# Reading a nanobody interface on dihydroneopterin aldolase

The starting design is a 122-residue nanobody facing bacterial 7,8-dihydroneopterin aldolase, an enzyme of folate synthesis. All structures and outcomes here come from computation, not measurement.

Target sequence: MGVIEIEGMHFYAYHGHFEAERLVGNEFSIDVVLETDCAAASVSDDLSDALNYQVVYDIIKKEMQVKSCLLEHVARRILHALSAEFPSIQKAKIKVSKLNPPMGGEIEKVSVTLSL

Starting nanobody: QVQLQESGGGLVQAGGSLRLSCAAAGRLSDNNIVGWFRQAPGKEREFVGTMRLRGGRTYYADSVKGRFIISRDNAKNTVYLQMNSLKPEDTAVYYCAALVASGPHSPPELYWGQGTQVTVSS

In silico complex, binder last:
Amino acid sequence: MGVIEIEGMHFYAYHGHFEAERLVGNEFSIDVVLETDCAAASVSDDLSDALNYQVVYDIIKKEMQVKSCLLEHVARRILHALSAEFPSIQKAKIKVSKLNPPMGGEIEKVSVTLSL
Amino acid sequence: QVQLQESGGGLVQAGGSLRLSCAAAGRLSDNNIVGWFRQAPGKEREFVGTMRLRGGRTYYADSVKGRFIISRDNAKNTVYLQMNSLKPEDTAVYYCAALVASGPHSPPELYWGQGTQVTVSS
């Protein structure tokens, strides 16, 4: 078993409960942690034996383009999409962060972390 | 409360440039995002671009990317939209808007300017 991490994936997206947020958009950051069997790739040194990081990124990018009201919903959609594409994933964890949220106070980010 | 006033619109030939100004009454907060939108006759209001005031990061619609530049003058409490290589399809009323964060008695809201007409002749 190995762990693959893709961290700091930055997106401009339009998720939010309030209409003003969905019109203006905001910056988001995505981190994923995927537990999968890396044994074949670690021995063969063959790209075809490894989980394709570009496909992971492209799936996340696609889901970030679809508006959601809640960060929990975005996170769940991404986890389901990754699990469907990569049945070999044993465990998946995602952190979805909305940067500089339009909340009272000085807040750097609000994050939701979900696991499958 | 934020009051916004656009200026700088007018008539320009295709290929030309204009700079729009969005002046705010009162000081804009670093938590604010200032956006530019446009609306052509008979069409929905369209996103043009935004600037987050903290750090000055900008984002643009694909249709204007590379031609339009958002900037600010913090001393004058003003945000600009520099429009280059203008095309007839850029003809619209241009609006600036500020996203103001939640307060004790209000959700986050957009405050809109009155709009300024830009007409690009072929």

Residues are numbered sequentially along each chain, not by an antibody scheme.

The binder's CDR2 loop lies against the target's strands: its Thr50 and Tyr59 meet target Tyr12, while its Arg52 and Arg57 form salt bridges with target Glu27. Binder Ile33, Phe37, Leu99 and Leu110 cover a helical patch made of target Ala20, Leu23 and Val24. CDR3 also reaches target Phe18 and the loop around target Pro102.

Each design alters the binder of the baseline, meaning the best design so far.

## 1. Ala101Val

After Ala101Val, does the binder hold the target more or less avidly? More avidly, the prediction says.

In CDR3, both alanine and valine rest against target Pro102 and Met103. The partners are the same, so the gain probably comes from valine's extra methyl groups covering this nonpolar surface more fully. The change enters the baseline.

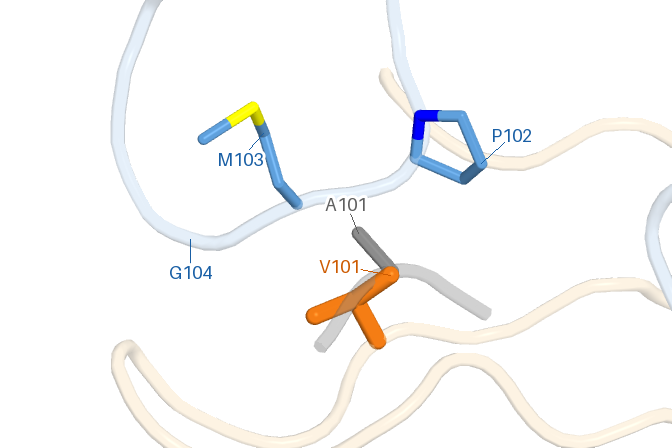
Ala101Val beside target Pro102, Met103 and Gly104, with the old side chain gray, the new one orange and target residues blue. Dashes in these pictures mark polar contacts in a single prediction; the description keeps to bonds found in a majority of the models.

## 2. Arg52Val

Does Arg52Val leave binding unchanged? No, predicted binding goes up.

This CDR2 arginine has a salt bridge to target Glu27, a hydrogen bond to Asn26 and contact with Asn100. Valine only leans on Glu27, while binder Ile33 gains contact with target Asn26. A compact side chain may let the surfaces settle together, and binder Arg57 still supplies a charge partner for Glu27. Valine is carried forward.

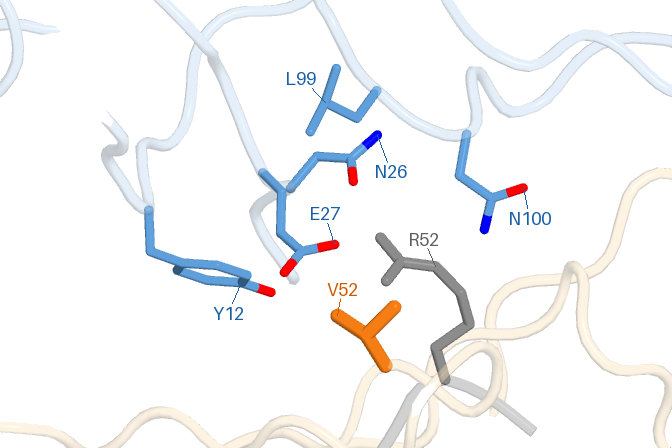
Arg52Val with target Tyr12, Asn26, Glu27, Leu99 and Asn100.

## 3. Tyr59Asn

Can you say whether the binder attaches better after Tyr59Asn? No, it is predicted to attach less well.

The CDR2 tyrosine lies against target Tyr12 and Glu27 and hydrogen-bonds to His10 and Glu27. Asparagine keeps the Tyr12 contact and bonds to target Tyr14, and binder Leu99 picks up target Val24. These gains apparently cannot replace the ring and its reach to His10 and Glu27. Tyrosine stays.

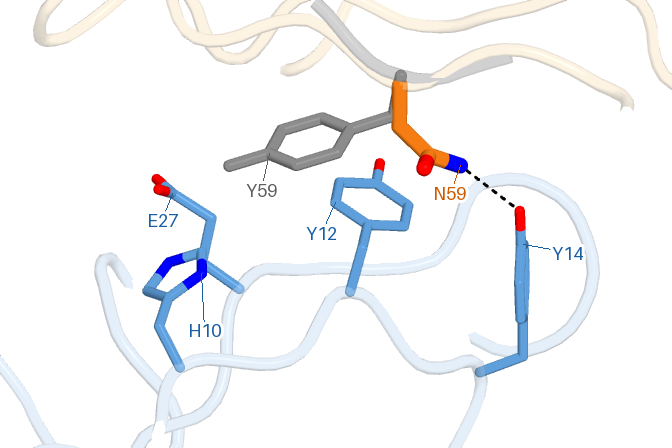
Tyr59Asn with target His10, Tyr12, Tyr14 and Glu27.

## 4. Asp30Val

Would Asp30Val raise, lower or preserve binding? In the model, it preserves it.

This CDR1 aspartate has no lasting contact with the target, and valine only grazes target Glu106. A nonpolar group presumably gains little with so little to bury. The baseline stands.

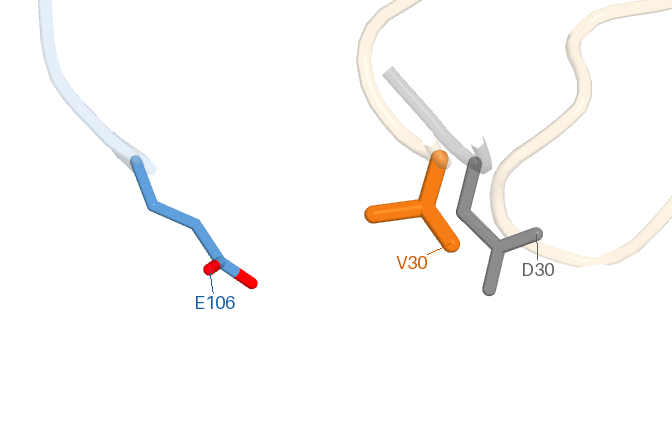
Asp30Val near target Glu106.

## 5. Asp30Ser

Does the Asp30Ser design outperform the baseline at binding? No, they are expected to perform alike.

Serine, like aspartate, finds no regular partner on the target, which suggests that the negative charge here matters little. The change is not kept.

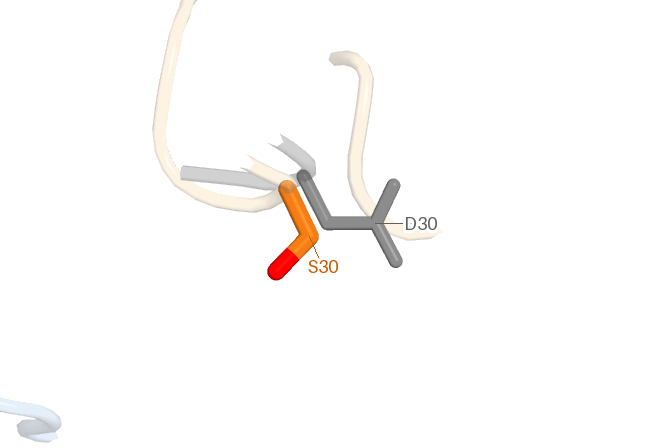
Asp30Ser, with no target residue near enough to draw.

## 6. Tyr59Thr

With Tyr59Thr, is binding more or less avid? Far less avid, by prediction.

Threonine still touches target Tyr12 but loses tyrosine's links to His10 and Glu27. Unlike asparagine, it makes no bond to target Tyr14, which may explain the steeper fall. The baseline keeps tyrosine.

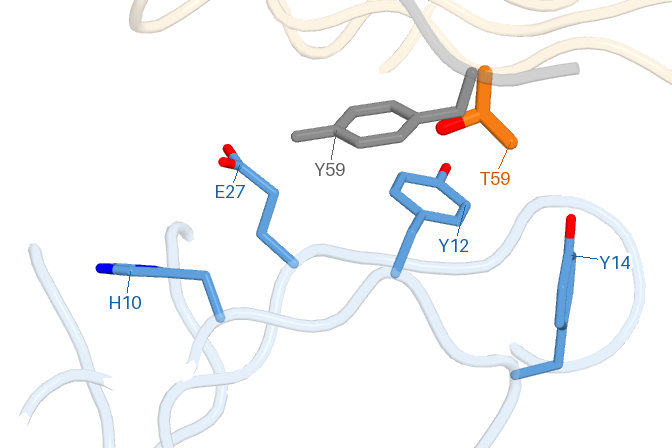
Tyr59Thr with target His10, Tyr12, Tyr14 and Glu27.

## 7. Thr50Ile/Val52Leu/Arg57Asn

Does Thr50Ile/Val52Leu/Arg57Asn leave binding as it is? No, computed binding drops sharply.

All three lie in CDR2. Ile50 touches target Tyr12 but lacks threonine's hydrogen bond to it and its contact with Val24. Leu52 meets target Glu27 as valine does, while Asn57 trades the salt bridge to Glu27 for a neutral hydrogen bond. Binder Ile33 also loses target Asn26. Any of these could contribute, and none of the changes is kept.

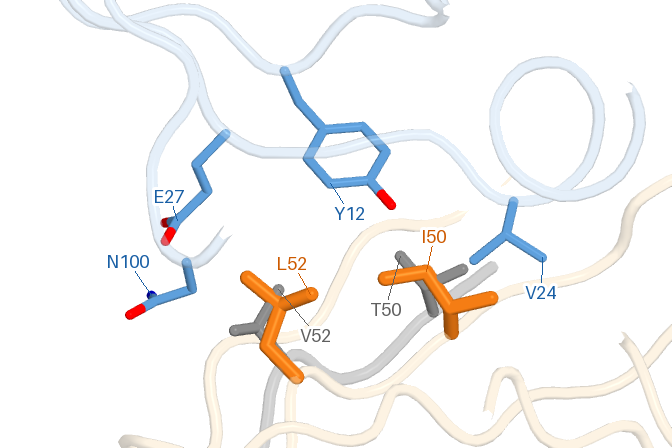
Thr50Ile and Val52Leu with target Tyr12, Val24, Glu27 and Asn100.

## 8. Arg57Thr/Tyr59Val/Leu110Tyr

Would you say the binder attaches better after Arg57Thr/Tyr59Val/Leu110Tyr? No, it is predicted to attach far less well.

The model finds no reliable placement, so the new contacts are unknown. The changes remove Arg57's salt bridge to target Glu27, the Tyr59 ring, and the CDR3 leucine that fits against target Ala20, Leu23 and Val24. Their effects cannot be separated, and the baseline is retained.

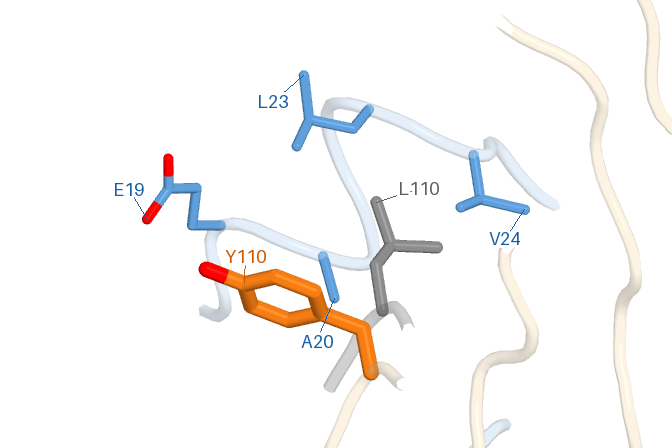
Leu110Tyr with target Glu19, Ala20, Leu23 and Val24.

## 9. Thr50Val/Tyr59Ile/Pro107Trp

Is binding raised, lowered or preserved by Thr50Val/Tyr59Ile/Pro107Trp? It is lowered greatly, according to the model.

Again the binder's position is uncertain. Valine and isoleucine lack the hydroxyls that bond to target Tyr12, His10 and Glu27, and tryptophan is much bulkier than the CDR3 proline resting on target Phe18. No single change can be blamed, and all are dropped.

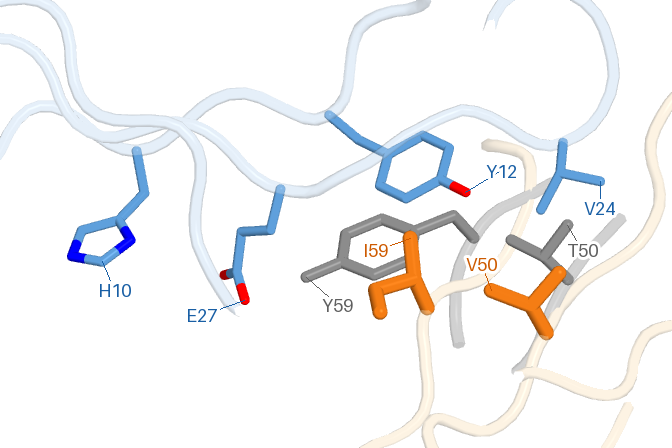
Tyr59Ile and Thr50Val with target His10, Tyr12, Val24 and Glu27.

## 10. Asn31Thr

Does the Asn31Thr design bind better than the baseline? No, the predictions are about level.

In CDR1, asparagine brushes target Gly105 and Glu106, and threonine brushes Asn100 and Glu106. Binder Leu99 gains target Val24, while binder Val101 exchanges target Met103 for Gly104. These shifts seem to add up to little, and asparagine remains.

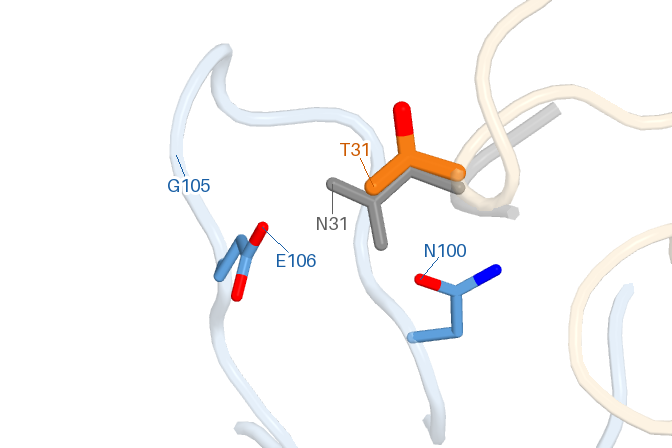
Asn31Thr with target Asn100, Gly105 and Glu106.

## 11. Asp30Tyr/Tyr59Phe/Val101Thr

After Asp30Tyr/Tyr59Phe/Val101Thr, does the binder hold on more or less avidly? Much less avidly, the computation suggests.

Tyr30 newly reaches target Glu106 and bonds to the backbone of Ile107. Thr101 keeps valine's partners and adds a bond to the backbone of target Pro102. Phe59 retains the ring contacts but cannot hydrogen-bond to target His10 or Glu27, and binder Leu110 loses target Ala20.

The missing hydroxyl at 59 is a plausible cause, though this design does not isolate it. New hydrogen bonds evidently do not guarantee a gain. The baseline holds.

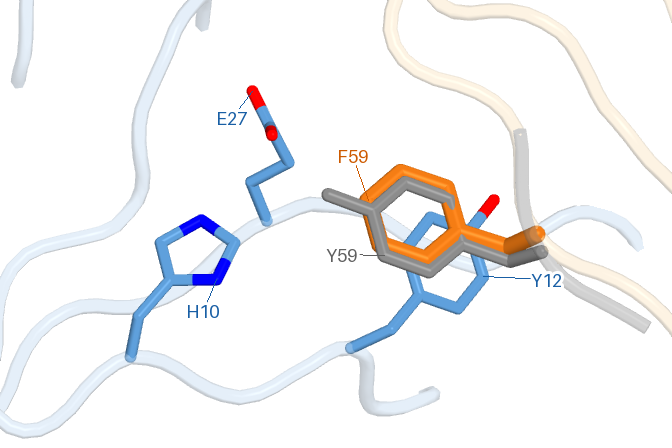
Tyr59Phe with target His10, Tyr12 and Glu27.

## 12. Thr50Trp

Is binding unchanged by Thr50Trp? No, it is predicted to fall steeply.

Threonine bonds to target Tyr12 and nestles against Val24. With tryptophan, the model settles on no trustworthy arrangement. The large ring probably cannot fit this space, so threonine stays.

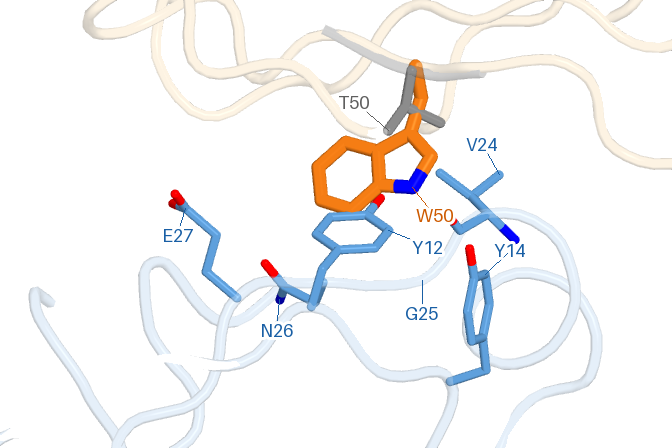
Thr50Trp laid onto the baseline's pose, with target Tyr12, Tyr14, Val24, Gly25, Asn26 and Glu27.

## 13. Glu109Met

Can you tell whether Glu109Met makes the binder attach better? No, its modelled attachment is about as before.

Both side chains at this CDR3 position only skim target Ala20. Exchanging a charge for a nonpolar chain seems to matter little at the rim, and the change is left out.

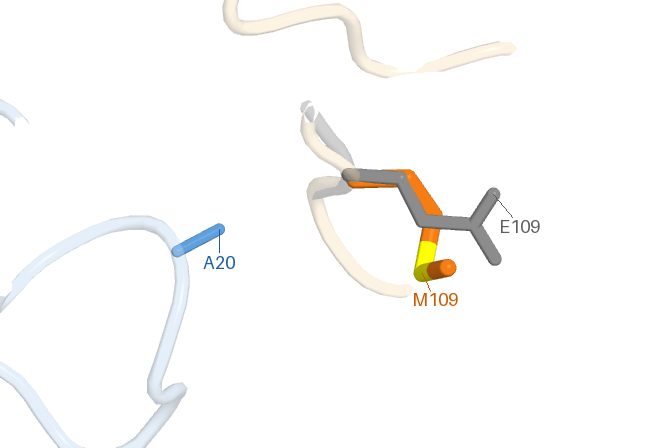
Glu109Met near target Ala20.

## 14. Leu99Asp

Does Leu99Asp raise, lower or preserve binding? It lowers predicted binding by a large margin.

The binder's CDR3 leucine sits against target Ala20 and Pro102, which aspartate hardly reaches. The likely cost is lost hydrophobic contact, together with a charge placed where these neighbors cannot balance it. Leucine is retained.

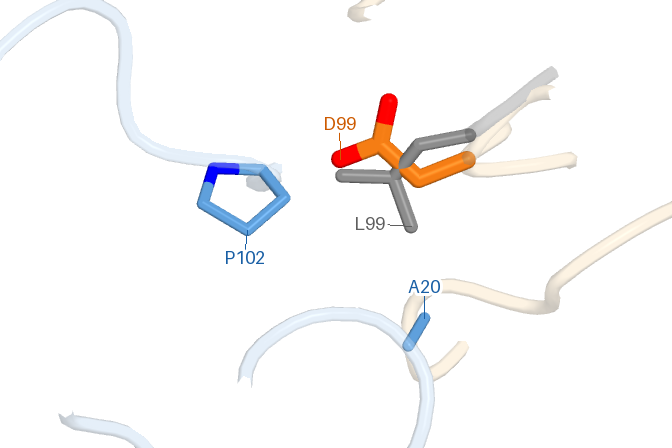
Leu99Asp with target Ala20 and Pro102.

## 15. Gly55Asn/Ser102Pro/Glu109Val

Does the Gly55Asn/Ser102Pro/Glu109Val design outperform the baseline? Yes, it is predicted to bind better.

In CDR2, Asn55 hydrogen-bonds to target Glu27, where glycine has no stable contact. Binder Arg57 stops lying against Glu27 but keeps its salt bridge. At binder position 102, serine's initial bonds to the target have already faded in the baseline, and proline makes no lasting contact either. Val109, like glutamate, just grazes target Ala20. Binder Leu99 gains target Val24, and binder Val101 gains target Gly104.

The new bond may help, as may a CDR3 stiffened by proline, but the credit cannot be divided. All three changes enter the baseline.

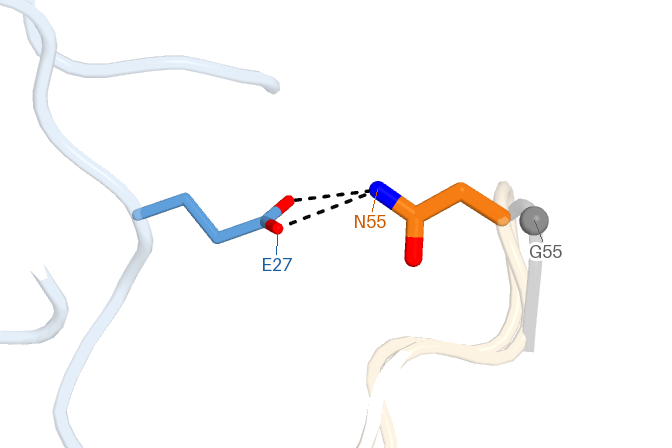
Gly55Asn with target Glu27.

## 16. Tyr59Trp

Following Tyr59Trp, is the binder more or less avid? Far less so, in the prediction.

Tryptophan keeps contact with target Tyr12 and Glu27 and even hydrogen-bonds to Glu27. However, the bond to target His10 disappears, and binder Ile33 loses target Asn26. Aromatic character alone seems insufficient, with tyrosine's shape and hydroxyl position both likely to matter. The change is set aside.

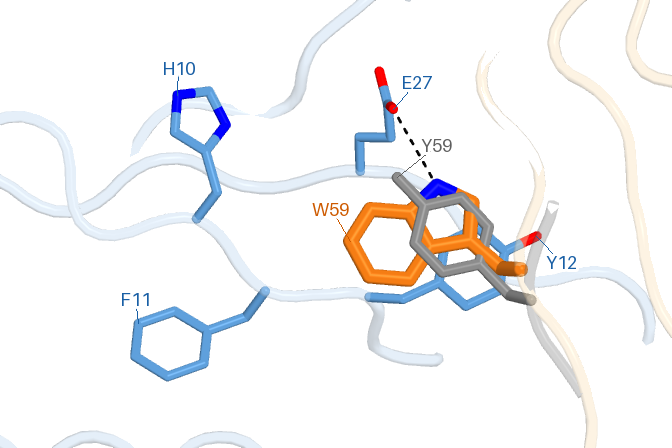
Tyr59Trp with target His10, Phe11, Tyr12 and Glu27.

## 17. Asp30Asn

Does Asp30Asn leave binding unchanged? Yes, computed binding is essentially the same.

Aspartate and asparagine each make only glancing contact with target Asn100. As with valine and serine, removing the charge at this peripheral position has little effect. The baseline keeps aspartate.

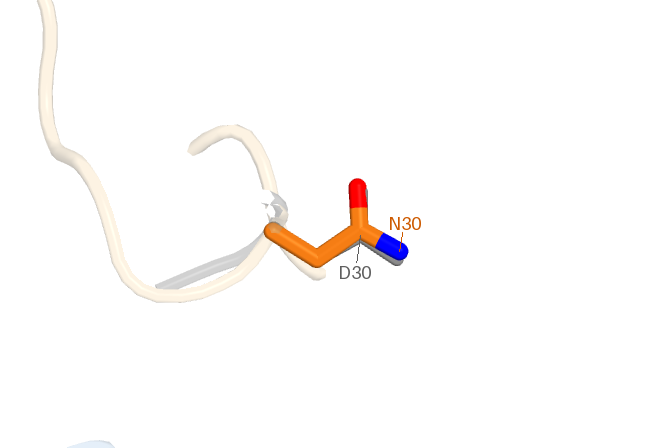
Asp30Asn, with no target residue close enough to show.

## What this target wants from a binder

The best design overall is design 15, carrying Arg52Val/Gly55Asn/Ala101Val/Ser102Pro/Glu109Val. Its modelled interface is confident, and it is predicted to bind far better than the start.

Final nanobody: QVQLQESGGGLVQAGGSLRLSCAAAGRLSDNNIVGWFRQAPGKEREFVGTMVLRNGRTYYADSVKGRFIISRDNAKNTVYLQMNSLKPEDTAVYYCAALVVPGPHSPPVLYWGQGTQVTVSS

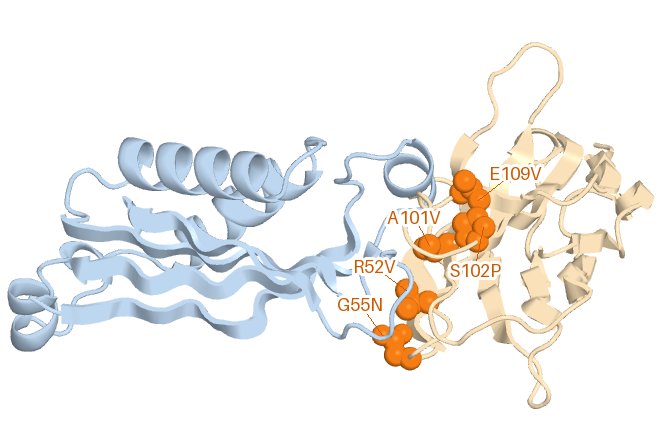
The final complex, with the target pale blue, the binder pale orange and side chains that differ from the start as orange spheres.

Along the target's strands, the predictions favor precisely placed polar groups. Binder Tyr59 spans target His10, Tyr12 and Glu27, and every design replacing it fares worse. Small binder Thr50 bonds to target Tyr12. Target Glu27 takes a salt bridge from binder Arg57 and a hydrogen bond from Asn55, while binder position 52 does better with compact valine than with arginine.

Over the target's helix and loops, the predictions favor nonpolar side chains. Binder Leu99 and Leu110, with Ile33 and Phe37, cover the patch of target Ala20, Leu23 and Val24. Binder Val101 fits target Pro102, Met103 and Gly104, and binder Pro107 and Pro108 rest on target Phe18.

Single changes at binder positions 30, 31 and 109 make little predicted difference. The changes to avoid are a bulky ring at binder position 50, a negative charge at 99 and the loss of tyrosine at 59.